Engineer: The target is the mRNA interferase of Enterococcus faecalis: MKNNEVDPKRGEIYFIDFGTLGFEGSEQGGTRPGLILQNDLGNHFSDTTMVALISKSTRKNFPTQMLLDHKKYPFIKERSTIMLEQIRTISQTRLTGKLGSLLGDEMLEVEQKLKISFGMR

The starting design is a 92-residue minibinder: DFLEEVKEALKEVEELYKKFEELKKNGIDEKEFAELVKKEMALQQAFLQYVNNNSNSSDFSDEVDELLDKIEKAFQAIEPLMEKIYEKLKKQ

The two are predicted to dock like this:
């Protein structure tokens, strides 16, 4: 049952609060951006969601990673990468602020790269 | 042994689809619907995590690839079914 006022939609990008301990596998705590991957009904009825972490690393050619062009997304100040091999389930209470949304055609690219992350041919 | 785990995952998703169909057919209890939606999410999360943990080992066999495709298609079939049920609930 949903227990806060956040209502995330698939394709939205949020700041995620990991507190002082950081997210599993993170070397630094604090707030990190992430892409909402869970469908809208799942987000509506659950207190958790699935996210792909977004890194400011710009040295990416891995097929499971997608470049976020900061010229298209004003809320991104530096080149950033969506890490589709690093999908995490988090409490929706960790979503602290909506940054924006991916364009529809870029969500189609996310879906294709998710298939690669699953090892699908 | 990965093959057996993928077979079990397919069974679970197919069983979930049948539960959504039964809910749609037999009258919609909102609480039961919400619990089934949460279960669909948990299965999808577990499946994604499990496949991701095993994708580095090698190419999957043709049989495993077929089963993974069936699982994806089952999730794709469940999503519009969930939305139809929810629309009926809102119209009550």
């Amino acid at each position: 049952m949903k227990n806060n006022e956040v209502d995330p939609k698939r394709g939205e990008i949020y700041f995620i609060d990991f507190g002082t301990l950081g997210f599993e596998g993170s070397e630094q705590g604090g707030t990190r951006p992430g892409l909402i991957l869970q469908n809208d009904l799942g987000n509506h009825f659950s207190d958790t969601t699935m996210v792909a972490l977004i890194s400011k690393s710009t040295r990416k050619n891995f097929p499971t990673q997608m470049l976020l062009d900061h010229k298209k997304y004003p809320f991104i100040k530096e080149r950033s990468t969506i890490m589709l091999e690093q999908i995490r389930t988090i409490s929706q209470t960790r979503l602290t602020g909506k940054l924006g949304s991916l364009l529809g055609d870029e969500m189609l690219e996310v879906e294709q790269k998710l298939k690669i992350s699953f090892g699908m041919r | 042994d990965f093959l057996e785990e993928v077979k079990e995952a397919l069974k679970e998703v197919e069983e979930l689809y049948k539960k959504f169909e039964e809910l749609k057919k037999n009258g919609i209890d909102e609480k039961e619907f919400a619990e089934l939606v949460k279960k669909e999410m948990a299965l999808q999360q577990a499946f994604l995590q499990y496949v991701n943990n095993n994708s580095n080992s090698s190419d999957f066999s043709d049989e495993v690839d077929e089963l993974l495709d069936k699982i994806e298609k089952a999730f794709q079939a469940i999503e519009p079914l969930m939305e139809k049920i929810y629309e009926k609930l809102k119209k009550q």

Where do they meet?

Analyst: The binder's second and third helices cover two target patches. At one, binder F33, A34 and V37 gather around target F45, while binder Y86 lies against target L41, H44 and F45. At the other, binder L48 and V51 rest on target F118. Binder Q45 adds hydrogen bonds to target Q38 and T89. All structures and outcomes here come from computational prediction, with no assay behind them.

Engineer: What does M41I+Y50R+D69E do?

Analyst: It is predicted to bind more tightly and becomes the incumbent, the design that further swaps build on. In helix 2, the shorter, branched isoleucine keeps methionine's packing against target Q38 and G42 but gives up S46. Binder position 50 makes no lasting contact either way, and the longer E69 just reaches target M120. No single swap can take the credit.

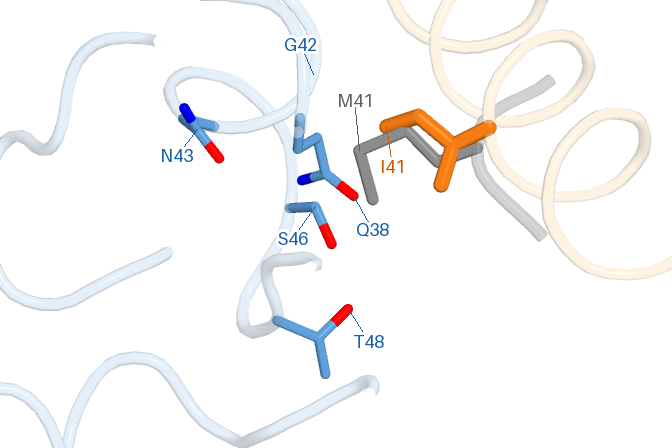
M41I, with the old side chain gray, the new one orange, and target Q38, G42, N43, S46 and T48 blue. Each close-up shows one of several predicted models, with close polar atoms joined by dashes; the description keeps to bonds found in a majority of the models.

Engineer: And L68K+E79N, both in helix 3?

Analyst: Predicted affinity is about the same, so the incumbent stays. Binder L68 only grazes target F118 and M120, whereas lysine hydrogen-bonds to the F118 backbone. Binder E79 trades a salt bridge with target R10 for asparagine's faint contact with target N39. A gain and a loss may be cancelling.

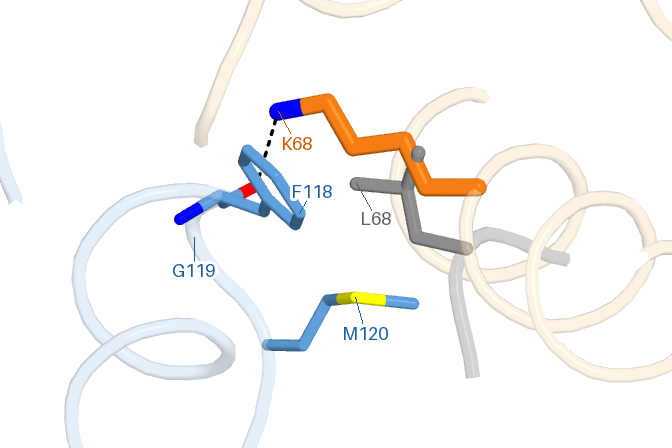
L68K beside target F118, G119 and M120.

Engineer: What about F33Y in helix 2?

Analyst: That swap is expected to hurt. The phenylalanine rests against target F45, but the tyrosine variant cannot be placed reliably. Perhaps the added hydroxyl is costly to bury at this nonpolar patch.

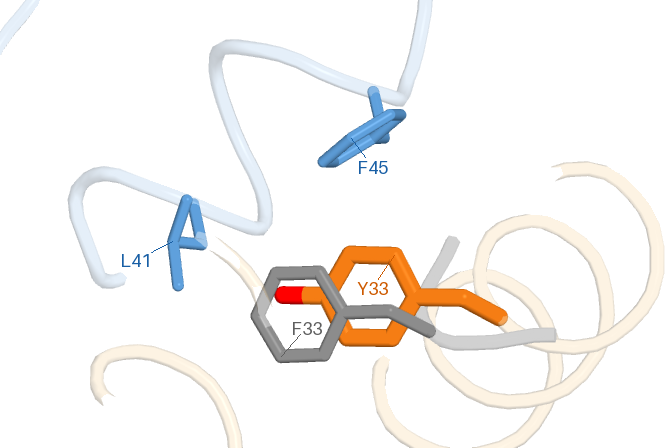
F33Y with target L41 and F45.

Engineer: How does D65Q fare, in helix 3?

Analyst: It is expected to enhance affinity and is carried forward. Aspartate only brushes target G119 and R121, while glutamine, longer and able to donate a hydrogen bond, makes one to the G119 backbone. Binder E72 also gains a salt bridge with target K115, so part of the benefit may be indirect.

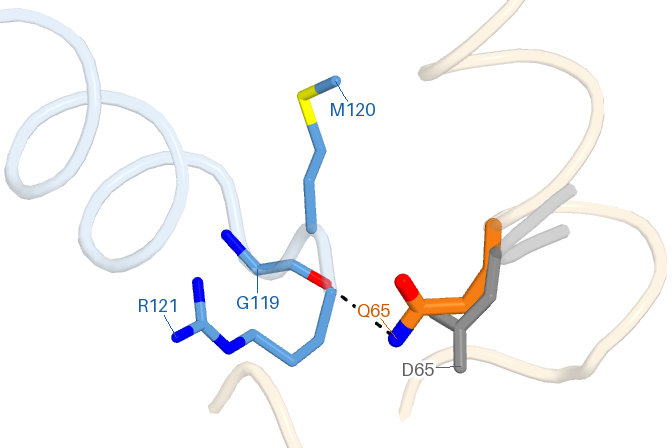
D65Q near target G119, M120 and R121.

Engineer: What happens with A34K+I41M+Q76D?

Analyst: This variant is predicted to bind more weakly. Binder K34 meets target F45 as alanine does, and position 76 has no stable contact before or after. Restoring binder M41 even recovers the contact with target S46. The contacts don't explain the loss, and touching more of the target is evidently no guarantee of improvement.

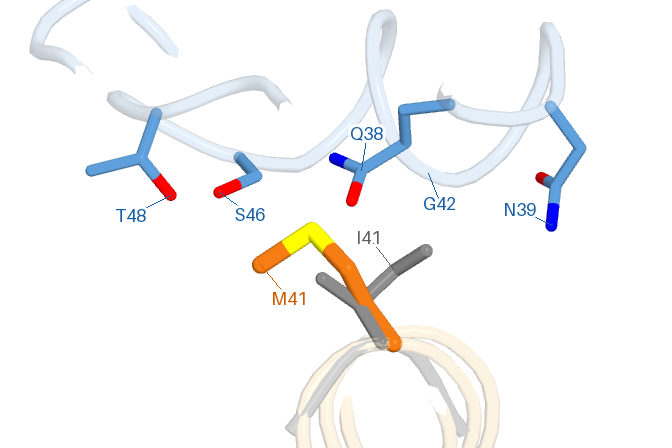
I41M among target Q38, N39, G42, S46 and T48.

Engineer: And K38L+E79H?

Analyst: It is expected to reduce affinity sharply. In the incumbent, binder K38 skims target F45 and binder E79 pairs with target R10. Histidine lacks the negative charge for that pairing, which may contribute, but the variant has no dependable modelled arrangement and the two swaps can't be separated.

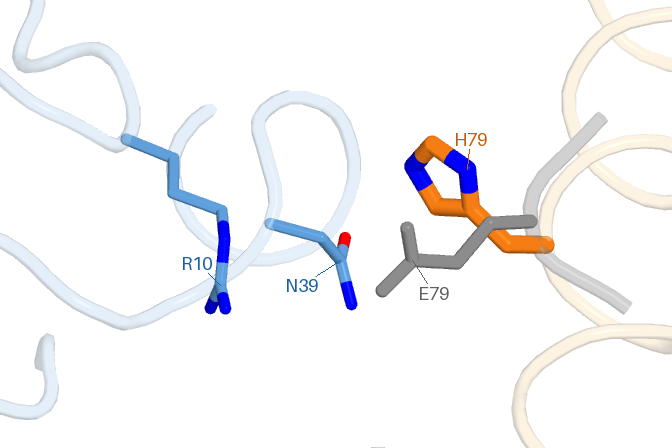
E79H alongside target R10 and N39.

Engineer: What comes of A34F+V37N+Q44W, all in helix 2?

Analyst: Binding is predicted to be much weaker. Beforehand, binder A34 and V37 sit against target F45, V37 also meets target L41, and binder Q44 lies on target M50. The new contacts are too uncertain to describe. Two large rings could crowd the interface, and polar asparagine probably suits the hydrophobic patch less well than valine.

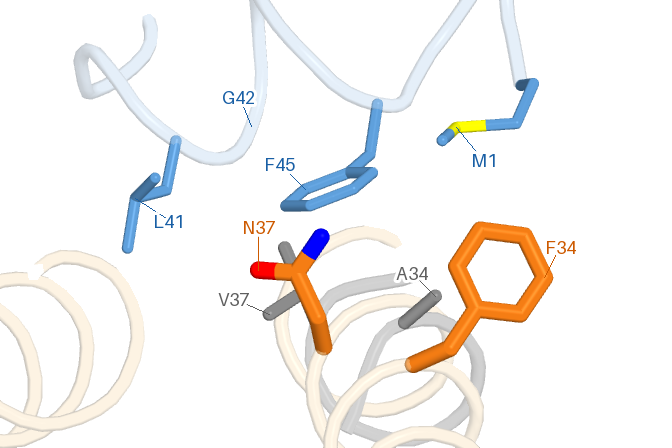
V37N and A34F with target M1, L41, G42 and F45.

Engineer: What does E40K do in the same helix?

Analyst: It is expected to hurt badly. Binder E40 hydrogen-bonds to target N39, and with lysine there the binder finds no convincing position. The swap reverses the charge and replaces a hydrogen-bond acceptor with a donor, either of which could be the trouble.

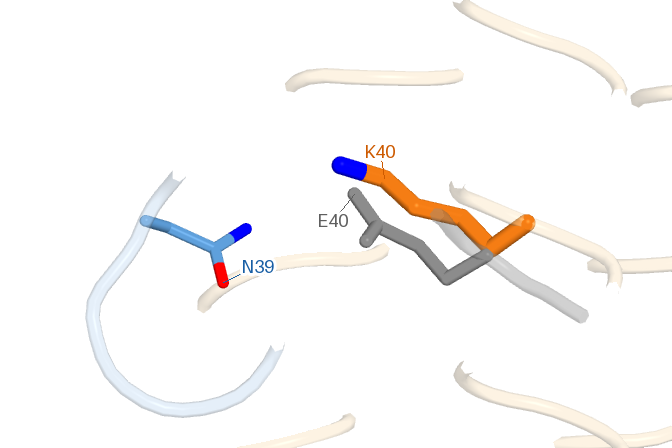
E40K next to target N39.

Engineer: And E79N by itself?

Analyst: The variant is predicted to bind more weakly. The salt bridge to target R10 disappears, and the shorter, neutral asparagine hardly reaches target N39. That points to the value of the charge pair. It also suggests that L68K compensates in the earlier combination, though the incumbent has since changed.

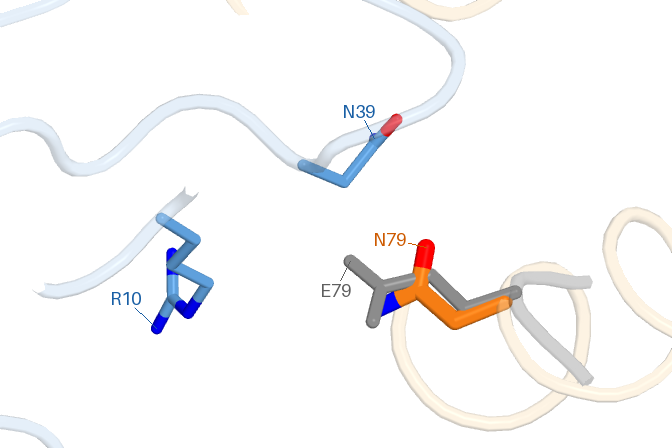
E79N with target R10 and N39.

Engineer: How about L68K+E72F, in helix 3?

Analyst: The pair is expected to help, and both join the incumbent. Binder L68, now resting on target M120, gives way to a lysine that hydrogen-bonds to the backbone of target F118. Binder F72 loses glutamate's salt bridge with target K115, yet still lies against K115 and M120 and adds F118. Elsewhere, binder E40 loses its bond to target N39. Burying an aromatic ring may outweigh the lost polar contacts, although its share isn't isolated.

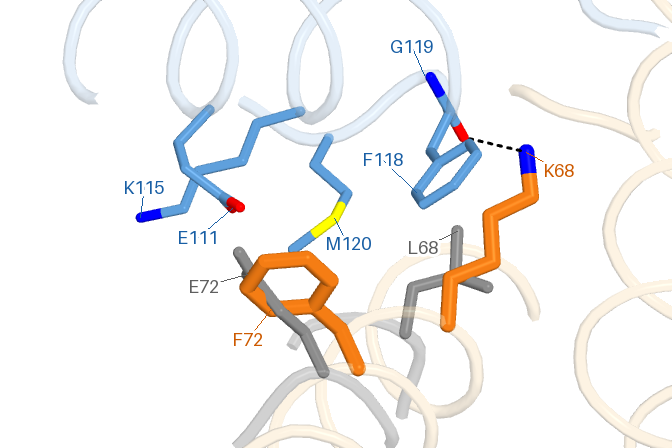
E72F and L68K near target K115, F118, G119 and M120.

Engineer: What is the result of F33I+A46L, in helix 2?

Analyst: Tighter binding is predicted, making this the incumbent. Binder I33 reaches target L41 as well as F45, while position 46 has no persistent contact in either form. The surroundings shift too: binder E79 gains a hydrogen bond to target N39, binder M82 settles against that same residue, and binder I85 meets target L41. In exchange, binder I41 leaves target G42, binder Q44 leaves target M50, and binder Q45 loses its bond to target Q38. Taken with F33Y, this suggests that position 33 suits a fully nonpolar side chain and needs no ring, though A46L may contribute.

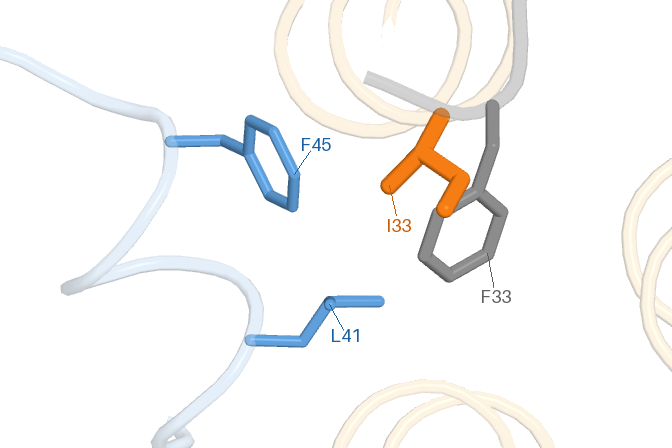
F33I beside target L41 and F45.

Engineer: And E30Y+I41N+Y86L?

Analyst: Affinity is expected to fall steeply. Binder position 30 stays on target F45, but binder N41 only grazes target Q38, G42 and S46, where isoleucine sits firmly on Q38. Binder L86 keeps target D40, L41 and H44 but lacks tyrosine's reach to K9. Thinner packing at both places is a plausible cause, even though binder Q44 regains target M50.

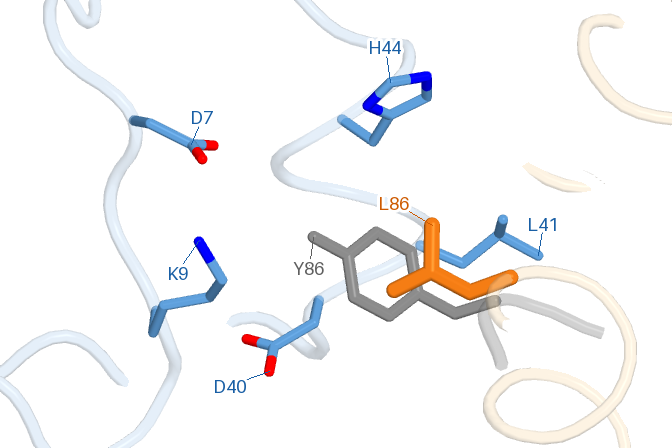
Y86L among target D7, K9, D40, L41 and H44.

Engineer: Where does E30R+I85M+L89Q land?

Analyst: It is predicted to bind far more weakly, and its placement is unreliable. In the incumbent, binder E30 touches target F45, binder I85 covers target L41, and binder L89 lies against target H44 and F45. Glutamine may spoil that nonpolar cover, but the charge reversal or the more flexible methionine could also matter.

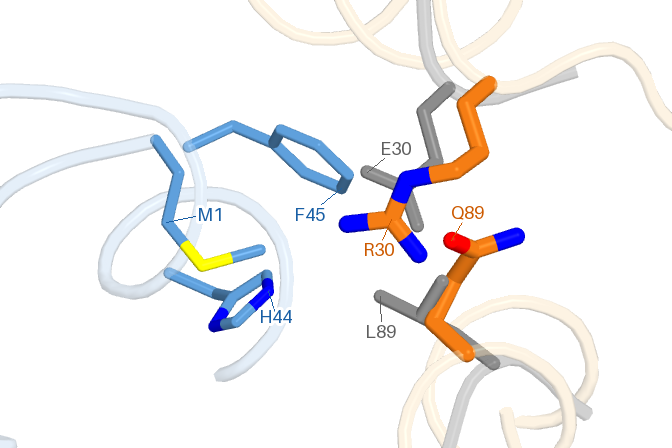
L89Q and E30R with target M1, H44 and F45.

Engineer: What about A34K+Q45E, in helix 2?

Analyst: Expected affinity is essentially unchanged, and neither swap is kept. Binder K34 still meets target F45, and binder E45 preserves glutamine's packing and hydrogen bond with target T89, plausibly because both have a similar shape and can accept that bond. A34K now looks a less likely cause of the earlier loss with I41M+Q76D.

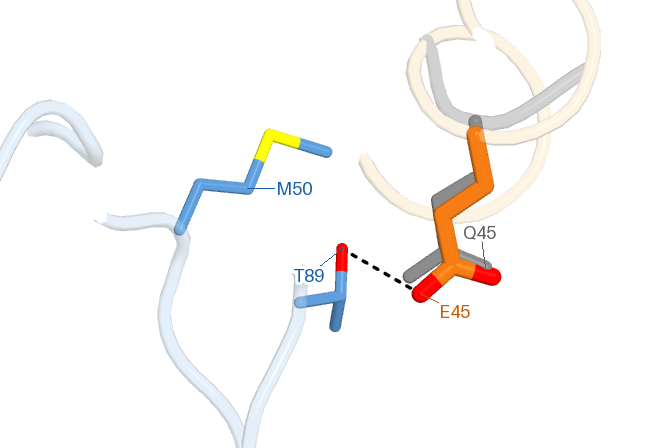
Q45E near target M50 and T89.

Engineer: And L48A+E79N?

Analyst: Together they are expected to reduce affinity. Trimming binder L48 to alanine leaves almost no contact with target F118. Binder N79 retains a hydrogen bond to target N39 but loses the packing there and the salt bridge to target R10. Since E79N alone is already unfavorable, the cost of L48A remains uncertain.

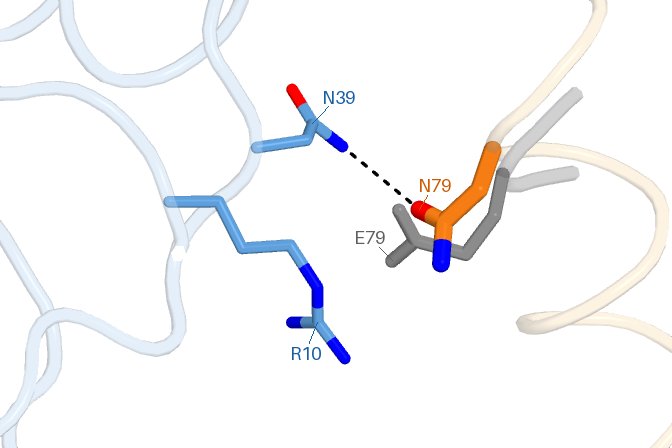
E79N beside target R10 and N39.

Engineer: How does K68I+L89M do, in helix 3?

Analyst: The prediction is weaker binding. In this incumbent, binder K68 no longer holds a steady target contact, and isoleucine makes none either. Binder M89 keeps target H44 and F45 and adds L41, while binder I41 regains target G42. These contacts leave the decline unexplained.

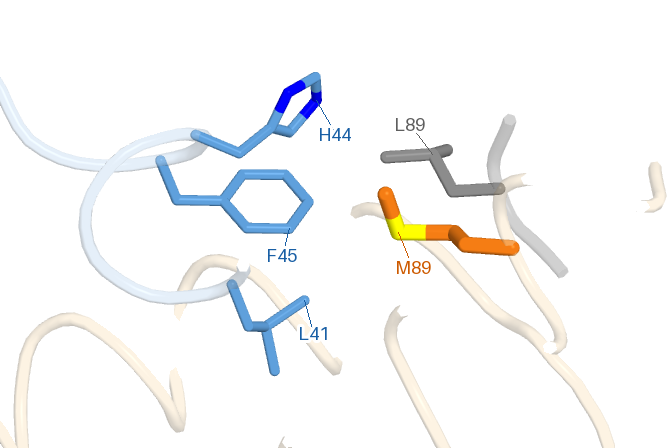
L89M with target L41, H44 and F45.

Engineer: What does F72W do?

Analyst: It is predicted to bind about as tightly, so phenylalanine stays. Tryptophan keeps target K115, F118 and M120 and extends to L114. Binder D62 gains a salt bridge with target R121, while binder Q65 leans on that arginine and loses its bond to the backbone of target G119. The larger ring seems to fit, with the gains and losses perhaps balancing.

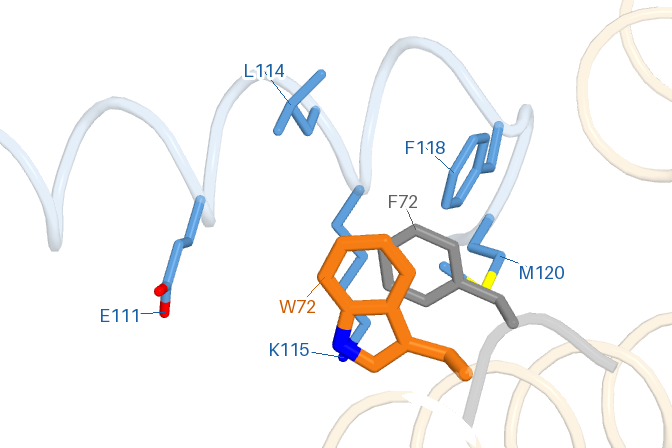
F72W among target E111, L114, K115, F118 and M120.

Engineer: Which design is best overall?

Analyst: The one carrying F33I+M41I+A46L+Y50R+D65Q+L68K+D69E+E72F, which is predicted to bind far more tightly than the start and has a confidently modelled interface. Its sequence is: DFLEEVKEALKEVEELYKKFEELKKNGIDEKEIAELVKKEIALQQLFLQRVNNNSNSSDFSDEVQELKEKIFKAFQAIEPLMEKIYEKLKKQ

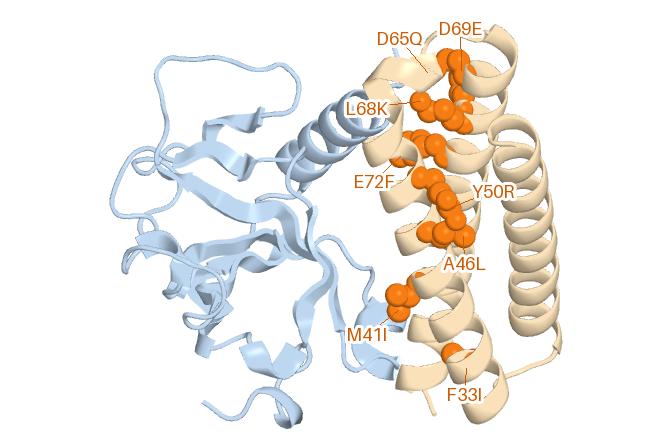
The final complex, with the target pale blue, the binder pale orange and the side chains that differ from the start as orange spheres.

Engineer: So what does this target want from a binder?

Analyst: The predictions favor nonpolar cover over two patches. Around target L41 and F45, that comes from binder I33, A34, V37, M82, I85 and L89, with the ring of Y86 extending to target K9. Around target F118, it comes from binder F47, L48, V51 and an aromatic residue at 72, where tryptophan offers no clear advantage over phenylalanine. Binder I41 adds packing against target Q38.

They also favor particular polar partners: glutamate at binder 79 for target R10 and N39, glutamine at 65 for the backbone of target G119, and glutamine or glutamate at 45 for target T89. Binder E69 pairs with target R121 in the final model.

Single swaps argue against tyrosine at binder 33, lysine at 40 and asparagine at 79. With less certainty, the combined swaps argue against polar residues at 37, 41 and 89, bulky rings at 34 and 44, and smaller side chains at 48 and 86.